The target is a short chain dehydrogenase from Gammaproteobacteria.

Target sequence: MEIMRGFVRAGRYTNKEIQQMETVLITGASRGIGLELTRQFLALGYSVISTYRGQPSMQLKSMLVNSSLTLHELEATDETSIANLASKLSNVQLDILINNAGVIGSDEQSMEAIDPKEWLNTFAVNSIAPLMVSRALLGLLETSANPRIITVSSQMGALNRESYGMYAYRSSKAAVNKVMQVLALELKPKGIVVCPIHPGWVKTDMGGKDADITVEESASGIVKLVSNLTLEQSGKFLTWQGAEHVW

Starting binder sequence: MEEWIRKFLEKYGDRFDEEEFRDLVNEIFIEAIEYGNNKNEEKLRAMSLEEFKQFVKDFALENKDYFAIDDEFINDLFDLIDDETVGRFYRNVQ

Predicted starting complex, target first:
Amino acid sequence: MEIMRGFVRAGRYTNKEIQQMETVLITGASRGIGLELTRQFLALGYSVISTYRGQPSMQLKSMLVNSSLTLHELEATDETSIANLASKLSNVQLDILINNAGVIGSDEQSMEAIDPKEWLNTFAVNSIAPLMVSRALLGLLETSANPRIITVSSQMGALNRESYGMYAYRSSKAAVNKVMQVLALELKPKGIVVCPIHPGWVKTDMGGKDADITVEESASGIVKLVSNLTLEQSGKFLTWQGAEHVW
Amino acid sequence: MEEWIRKFLEKYGDRFDEEEFRDLVNEIFIEAIEYGNNKNEEKLRAMSLEEFKQFVKDFALENKDYFAIDDEFINDLFDLIDDETVGRFYRNVQ
Repeated sequence: MEIMRGFVRAGRYTNKEIQQMETVLITGASRGIGLELTRQFLALGYSVISTYRGQPSMQLKSMLVNSSLTLHELEATDETSIANLASKLSNVQLDILINNAGVIGSDEQSMEAIDPKEWLNTFAVNSIAPLMVSRALLGLLETSANPRIITVSSQMGALNRESYGMYAYRSSKAAVNKVMQVLALELKPKGIVVCPIHPGWVKTDMGGKDADITVEESASGIVKLVSNLTLEQSGKFLTWQGAEHVW
Repeated sequence: MEEWIRKFLEKYGDRFDEEEFRDLVNEIFIEAIEYGNNKNEEKLRAMSLEEFKQFVKDFALENKDYFAIDDEFINDLFDLIDDETVGRFYRNVQ
């Protein structure tokens, strides 16, 4: 099967005919999966727009030696910050949006101690902001031949997975799954692919009985997933390996 | 703002604002707890507060590249963090 740009160069693949690189925007790029996604998309020749909150990490800043990287500040819960980002990108064709920014939530998330205000803040970051950012950048995505929106969720929010505690984090990821499913339905007539994804259990080498994956493996899977996404897959909850995950 | 956070940000405030720093600290502790529960919930629950603090520090050191921090940052964090803050996270184990 051909890559979504219609061509794959190595073996059966081809490059874009007009030398135009695809552009990917990654929120929350200072650490974790977002940082590694930035590294890997740059290594593959993408134009990468990576956002950070406050200050970029030293690791993210170090990647500016690659002229294909642009950094922008984004507070994803702040409508003014989102509007400023969209304004600064007004002439960009955006092919891929990766809503990766998120928080684990407050230190107290048990039934007995969870603070409703902190819970609402967790939702603002994890559940609401991905839609607000996607909406603000929609005009840029509509200029792409193959627009795709990926939102980093978690299997911790899957209703089919029984677990204790962490009410704010778990519920916020369940909510964003539904948000992106609805968005996928609404944007399908425009040819825009929308999927929430489970990035895997990214682990340390201190892992237990069951093997987890490295951040490099998670990011590599997501890059391959994004490269091969089709409109038929829109609206599904996908794993980092491209398989459908139960809700 | 807690005094330990103010002192920490005197050194690291050019890299983090208060809210970003709090989110990172929360992530480190909560991920460490989830990791410890996965490996051996009974052992994690049996730890003293000081054992728990050291467990989380060791977790951070092992995962410093993921969190985009270094040994100096981690040592400074765990040298300054107060027992009340560690105790709030520790209640999630209890």

All structures and binding outcomes described here are computed, not measured.

Q: In round 1, does I69K compromise recognition of the target?

A: Yes, predicted recognition is severely compromised. The binder's loop residue I69 only grazes target Q59, yet with lysine there, no reliable bound arrangement emerges. The isoleucine may support the binder's own structure in a way a charged residue cannot. The starting sequence remains the working design.

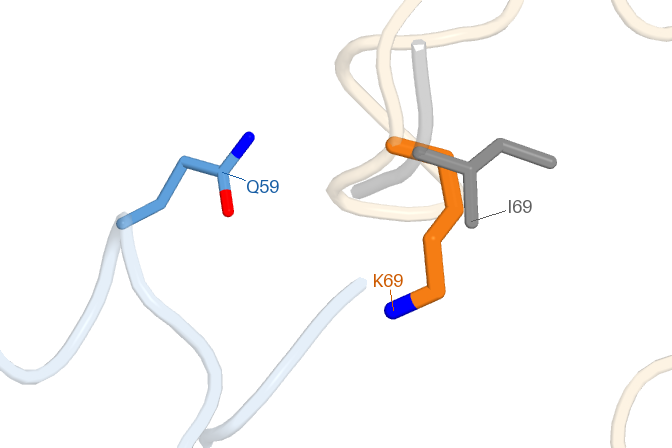
I69K is shown near target Q59, with the old side chain gray, the new one orange and the target's residues blue. Each close-up shows one of several predicted models, with close polar atoms joined by dashes; the text follows the consensus of the predictions, so the two can differ.

Q: In round 2, does the A68S variant lose affinity for the target?

A: Yes, predicted affinity is lost. Serine in this loop still rests against target R31 and adds a backbone hydrogen bond to target Q59. Elsewhere, binder E34 gains contacts, while binder E62 and N63 lose theirs with target M206 and T204. A polar side chain may shift how the binder sits, and A68 stays.

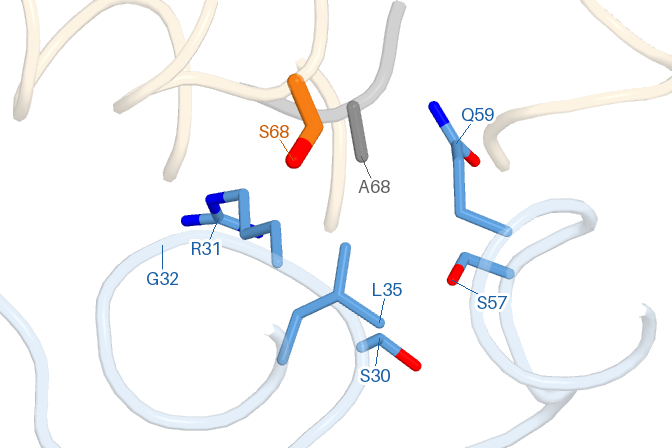
A68S is shown with target R31, Q59 and their neighbours.

Q: In round 3, do D23M and Y35I together weaken or strengthen the binder's grip?

A: Neither, the modelled grip is essentially unchanged. In helix 2, M23 keeps aspartate's contact with target V103 but gives up its salt bridge to target R53. I35 loses tyrosine's hydrogen bond to the backbone of target M206, but lies against target W201 and K203 as well as M206. Added packing may offset the lost polar bonds. Neither replacement is kept.

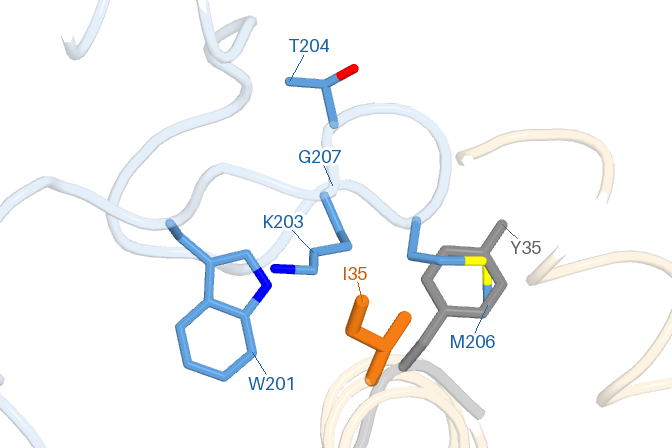
Y35I is shown with target residues including W201, K203 and M206.

Q: In round 4, do E27D and E62R compromise recognition?

A: Yes, recognition is predicted to suffer, and both are dropped. In helix 2, D27 trades a faint contact with target I104 for a salt bridge to target R31. In helix 4, R62 loses the contact glutamate makes with target M206. Either replacement could be responsible, and the new salt bridge does not rescue the pair.

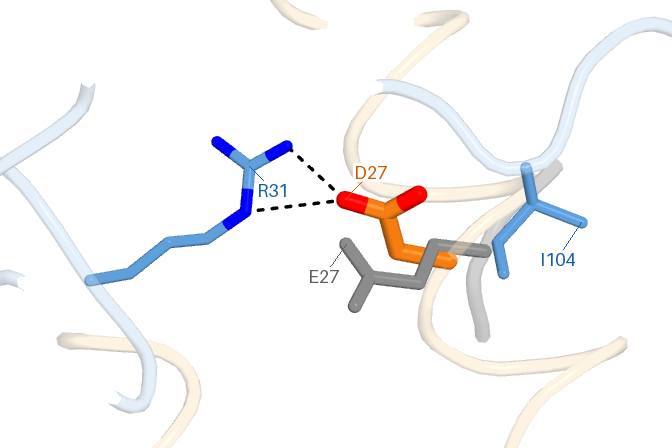
E27D is shown with target R31 and I104.

Q: In round 5, does the variant with N26R and A68G lose affinity?

A: Yes, computed affinity falls. R26 in helix 2 keeps the hydrogen bond to the backbone of target G105, adding packing against target I104 and S106 and a salt bridge to target D107. In the loop, G68 largely lets go of target R31. Losing alanine's methyl group may outweigh arginine's gains, though the effects are not separated. Neither is retained.

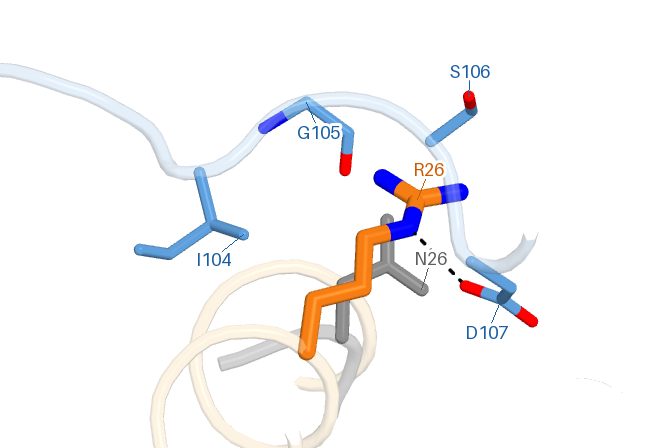
N26R is shown beside target I104, G105, S106 and D107.

Q: In round 6, does Y66L weaken or strengthen the grip?

A: It greatly weakens the predicted grip. Y66 in helix 4 lies against target G32 and V215, and its backbone hydrogen-bonds to that of G32. With leucine, the binder cannot be placed on the target with confidence. The broad aromatic ring probably helps seat this helix, and it stays.

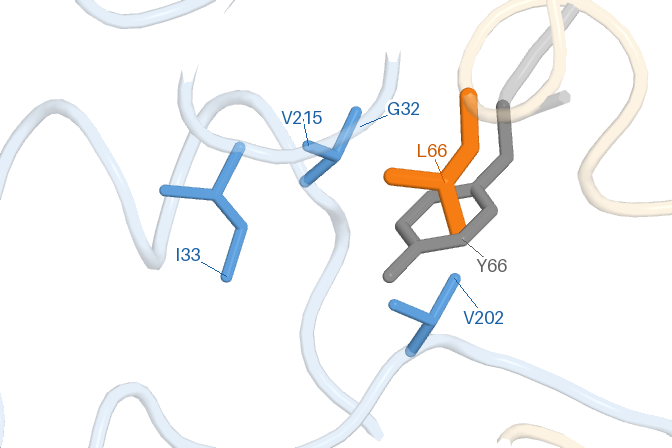
Y66L is shown with target G32, I33, V202 and V215.

Q: In round 7, does R15L compromise recognition?

A: No, predicted recognition improves. R15 in helix 1 only brushes target Q55 and M58, and leucine brushes Q55 alone. Next door, binder F16 now settles against target R31, so the benefit may be indirect, perhaps from removing a positive charge near the target's arginines. R15L enters the working design.

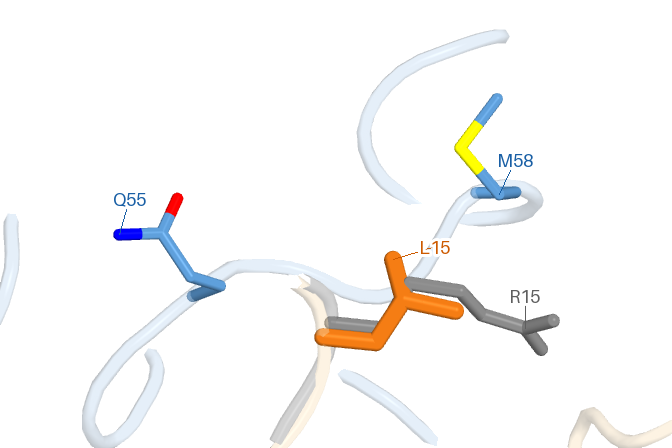
R15L is shown near target Q55 and M58.

Q: In round 8, does the variant with L15Q and Q94R lose affinity?

A: No, it gains predicted affinity. Q15, like leucine, only skims target Q55, and the binder's terminal residue 94 has no lasting target contact before or after. Binder N92 gains a hydrogen bond to the backbone of target Q109. The replaced residues' own contacts do not explain the gain, and neither can be credited alone. Both join the working design.

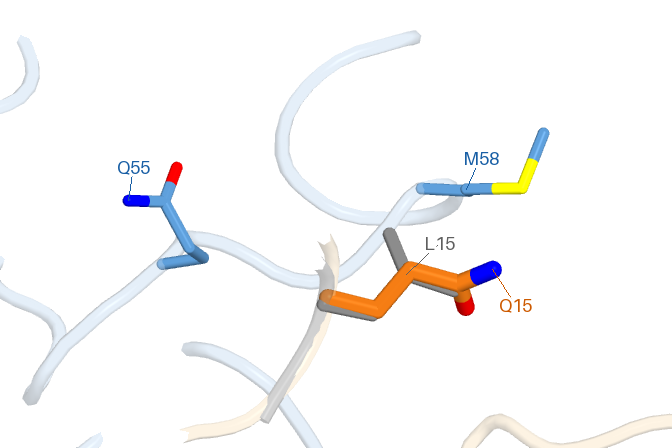
L15Q is shown near target Q55 and M58.

Q: In round 9, does E62A weaken or strengthen the grip?

A: It strengthens the modelled grip. In the working design, E62 of helix 4 has no stable target contact, whereas alanine sits lightly beside target T204, D205 and M206. Removing a negative charge near D205 may ease repulsion, and a small side chain may fit more easily. E62A is carried forward.

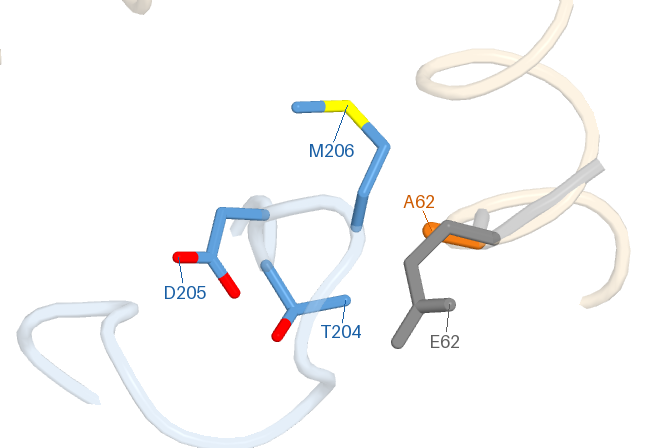
E62A is shown with target T204, D205 and M206.

Q: In round 10, does I30F compromise recognition?

A: Yes, computed recognition is compromised. I30 in helix 2 nestles against target I104 and M166. Phenylalanine keeps both and also reaches target S106, D107 and Q109. The ring may crowd this polar loop, so touching more of it need not help. I30 stays.

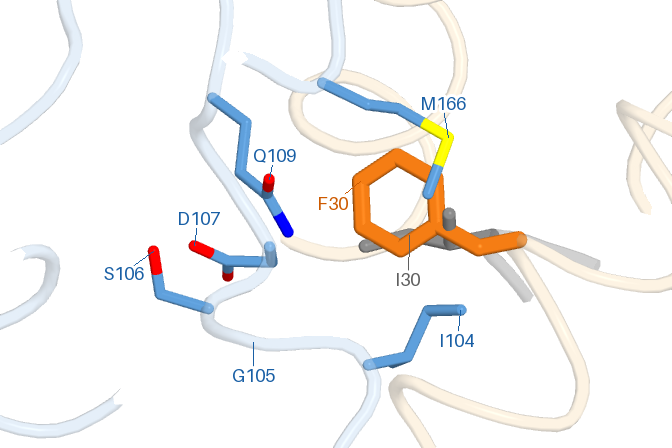
I30F is shown with target residues including I104, D107, Q109 and M166.

Q: In round 11, does the I69E variant lose affinity?

A: Yes, predicted affinity drops sharply. Glutamate turns a glancing contact with target R31 into a salt bridge, but binder Y66 loses its hydrogen bond to target K203 and its packing against target V215. Since both charges fare badly at position 69, the loop probably depends on a hydrophobic residue for its shape. I69 is retained.

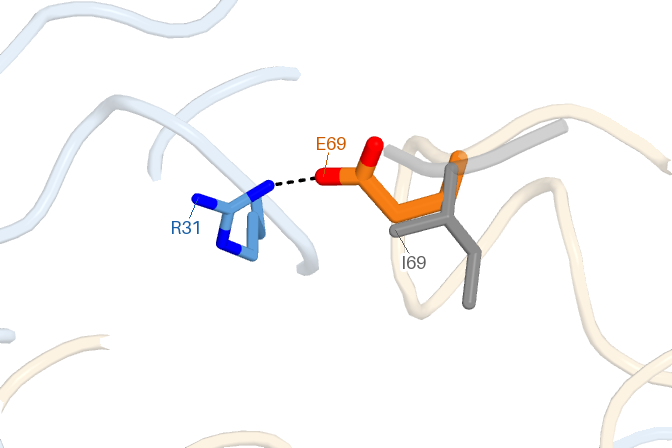
I69E is shown beside target R31.

Q: In round 12, do F59W and A68D weaken or strengthen the grip?

A: They weaken the predicted grip severely. F59 in helix 4 leans on target K203 and M206, while the larger tryptophan finds no steady partner. In the loop, D68 hydrogen-bonds to target Q59 but loses alanine's contact with target R31. Either loss of packing could contribute, and both replacements are discarded.

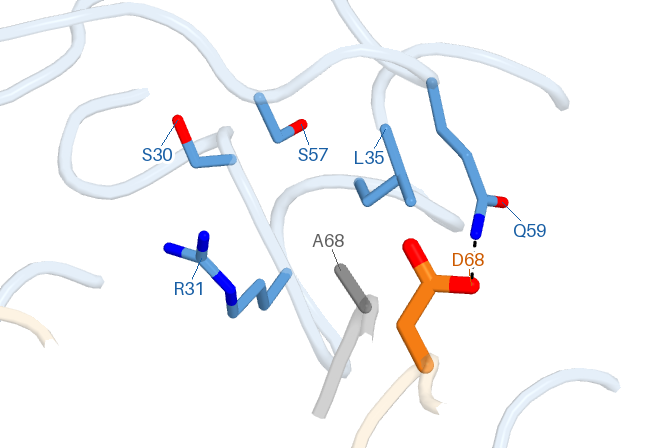
A68D is shown with target R31, Q59 and nearby residues.

Q: In round 13, do E20D and A68G compromise recognition?

A: Yes, modelled recognition declines. E20 in helix 2 forms a salt bridge with target R31, whereas the shorter aspartate pairs with target R53. G68 hardly reaches target R31 and Q59, and binder F67 loses its backbone hydrogen bond to R31. Binder L24 and E27 pick up contacts with that arginine, apparently without compensating. The effects are not separated, and neither replacement is kept.

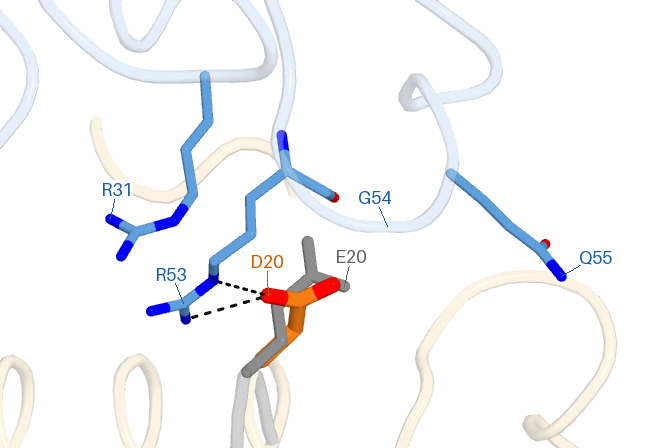
E20D is shown with target R31, R53, G54 and Q55.

Q: In round 14, does the E27Y variant lose affinity?

A: Yes, it is predicted to lose a great deal. Both side chains at this helix 2 position rest against target I104, so the contacts do not explain the drop. The ring's bulk or the missing negative charge may matter. E27 stays.

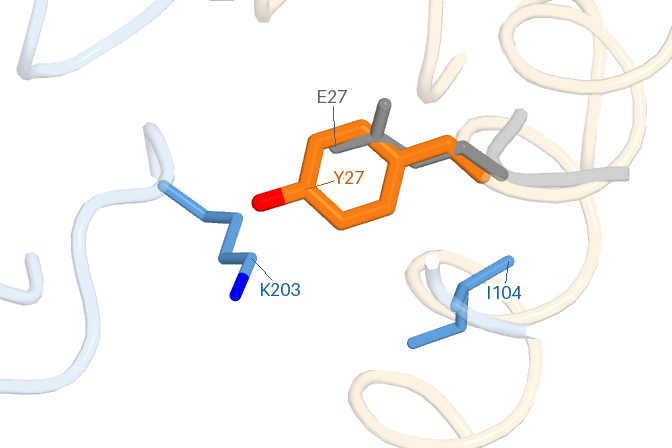
E27Y is shown with target I104 and K203.

Q: In round 15, do I30V and F59Y weaken or strengthen the grip?

A: They weaken the computed grip. V30 in helix 2 still meets target I104 and M166, while Y59 in helix 4 keeps target M206 but loses K203. Binder N92 also loses its hydrogen bond to the backbone of target Q109. A poorer fit at either position could be the cause, and both replacements are set aside.

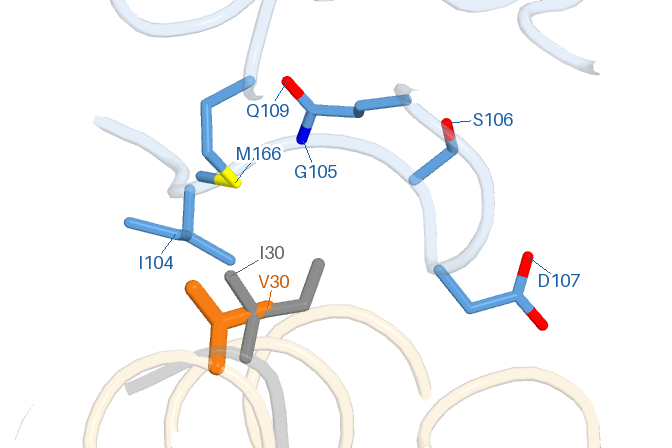
I30V is shown with target I104, M166 and neighbouring residues.

Q: In round 16, does Y66W compromise recognition?

A: Yes, predicted recognition is compromised. Tryptophan in helix 4 preserves the backbone bond to target G32 and the packing against target G32, V202 and V215, and adds target I33. However, tyrosine's hydrogen bond and packing with target K203 disappear, as does binder E27's contact with target I104. An aromatic ring seems to seat the helix, with tyrosine's size and hydroxyl suiting the site better. Y66 stays.

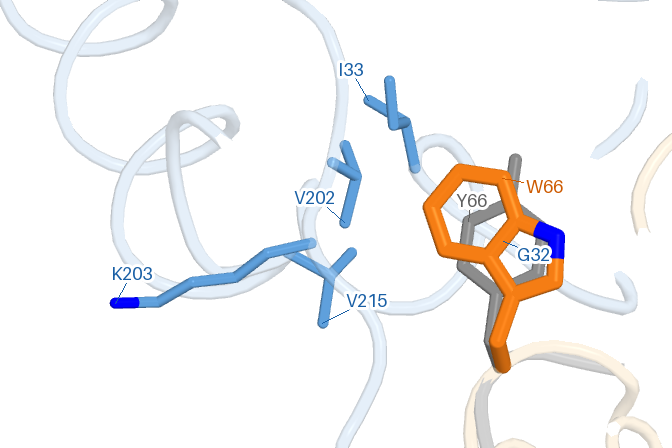
Y66W is shown with target G32, I33, V202, K203 and V215.

The best variant overall is the working design from round 9. It differs from the start by R15Q, E62A and Q94R, ranks far above it in predicted binding, and has a confidently modelled interface.

Final binder sequence: MEEWIRKFLEKYGDQFDEEEFRDLVNEIFIEAIEYGNNKNEEKLRAMSLEEFKQFVKDFALANKDYFAIDDEFINDLFDLIDDETVGRFYRNVR

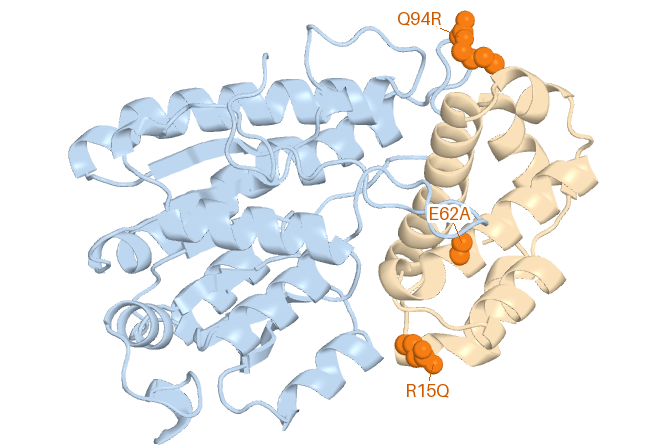
The final complex is shown with the target pale blue, the binder pale orange and the side chains that differ from the start as orange spheres.

The predictions favor a binder that meets this target's loops mainly through helices 2, 4 and 6. In helix 2, acidic E20 and D23 pair with target R31 and R53, E27 lies against target I104, and the branched, medium-sized I30 fits against target I104 and M166. D23 and Y35 appear more flexible in their requirements, since they tolerate a joint hydrophobic replacement.

In helix 4, the predictions favor phenylalanine at 59 against target K203 and M206, and tyrosine at 66 reaching target G32, K203 and V215. The following loop does best with a small alanine at 68 and a hydrophobic isoleucine at 69. In helix 6, binder R88 and R91 pair with target D107 and E108, though no round tests them. Around the edges, the favored choices are an uncharged residue at 15 and alanine at 62, with arginine at 94 supported only alongside Q15.

The predictions argue against charge at 69, leucine or tryptophan at 66, aromatic bulk at 27 or 30, and serine at 68. Glycine or aspartate at 68 and larger rings at 59 also fare poorly, though only tested in pairs. Preserving the existing fit generally does better than adding a salt bridge or a larger side chain.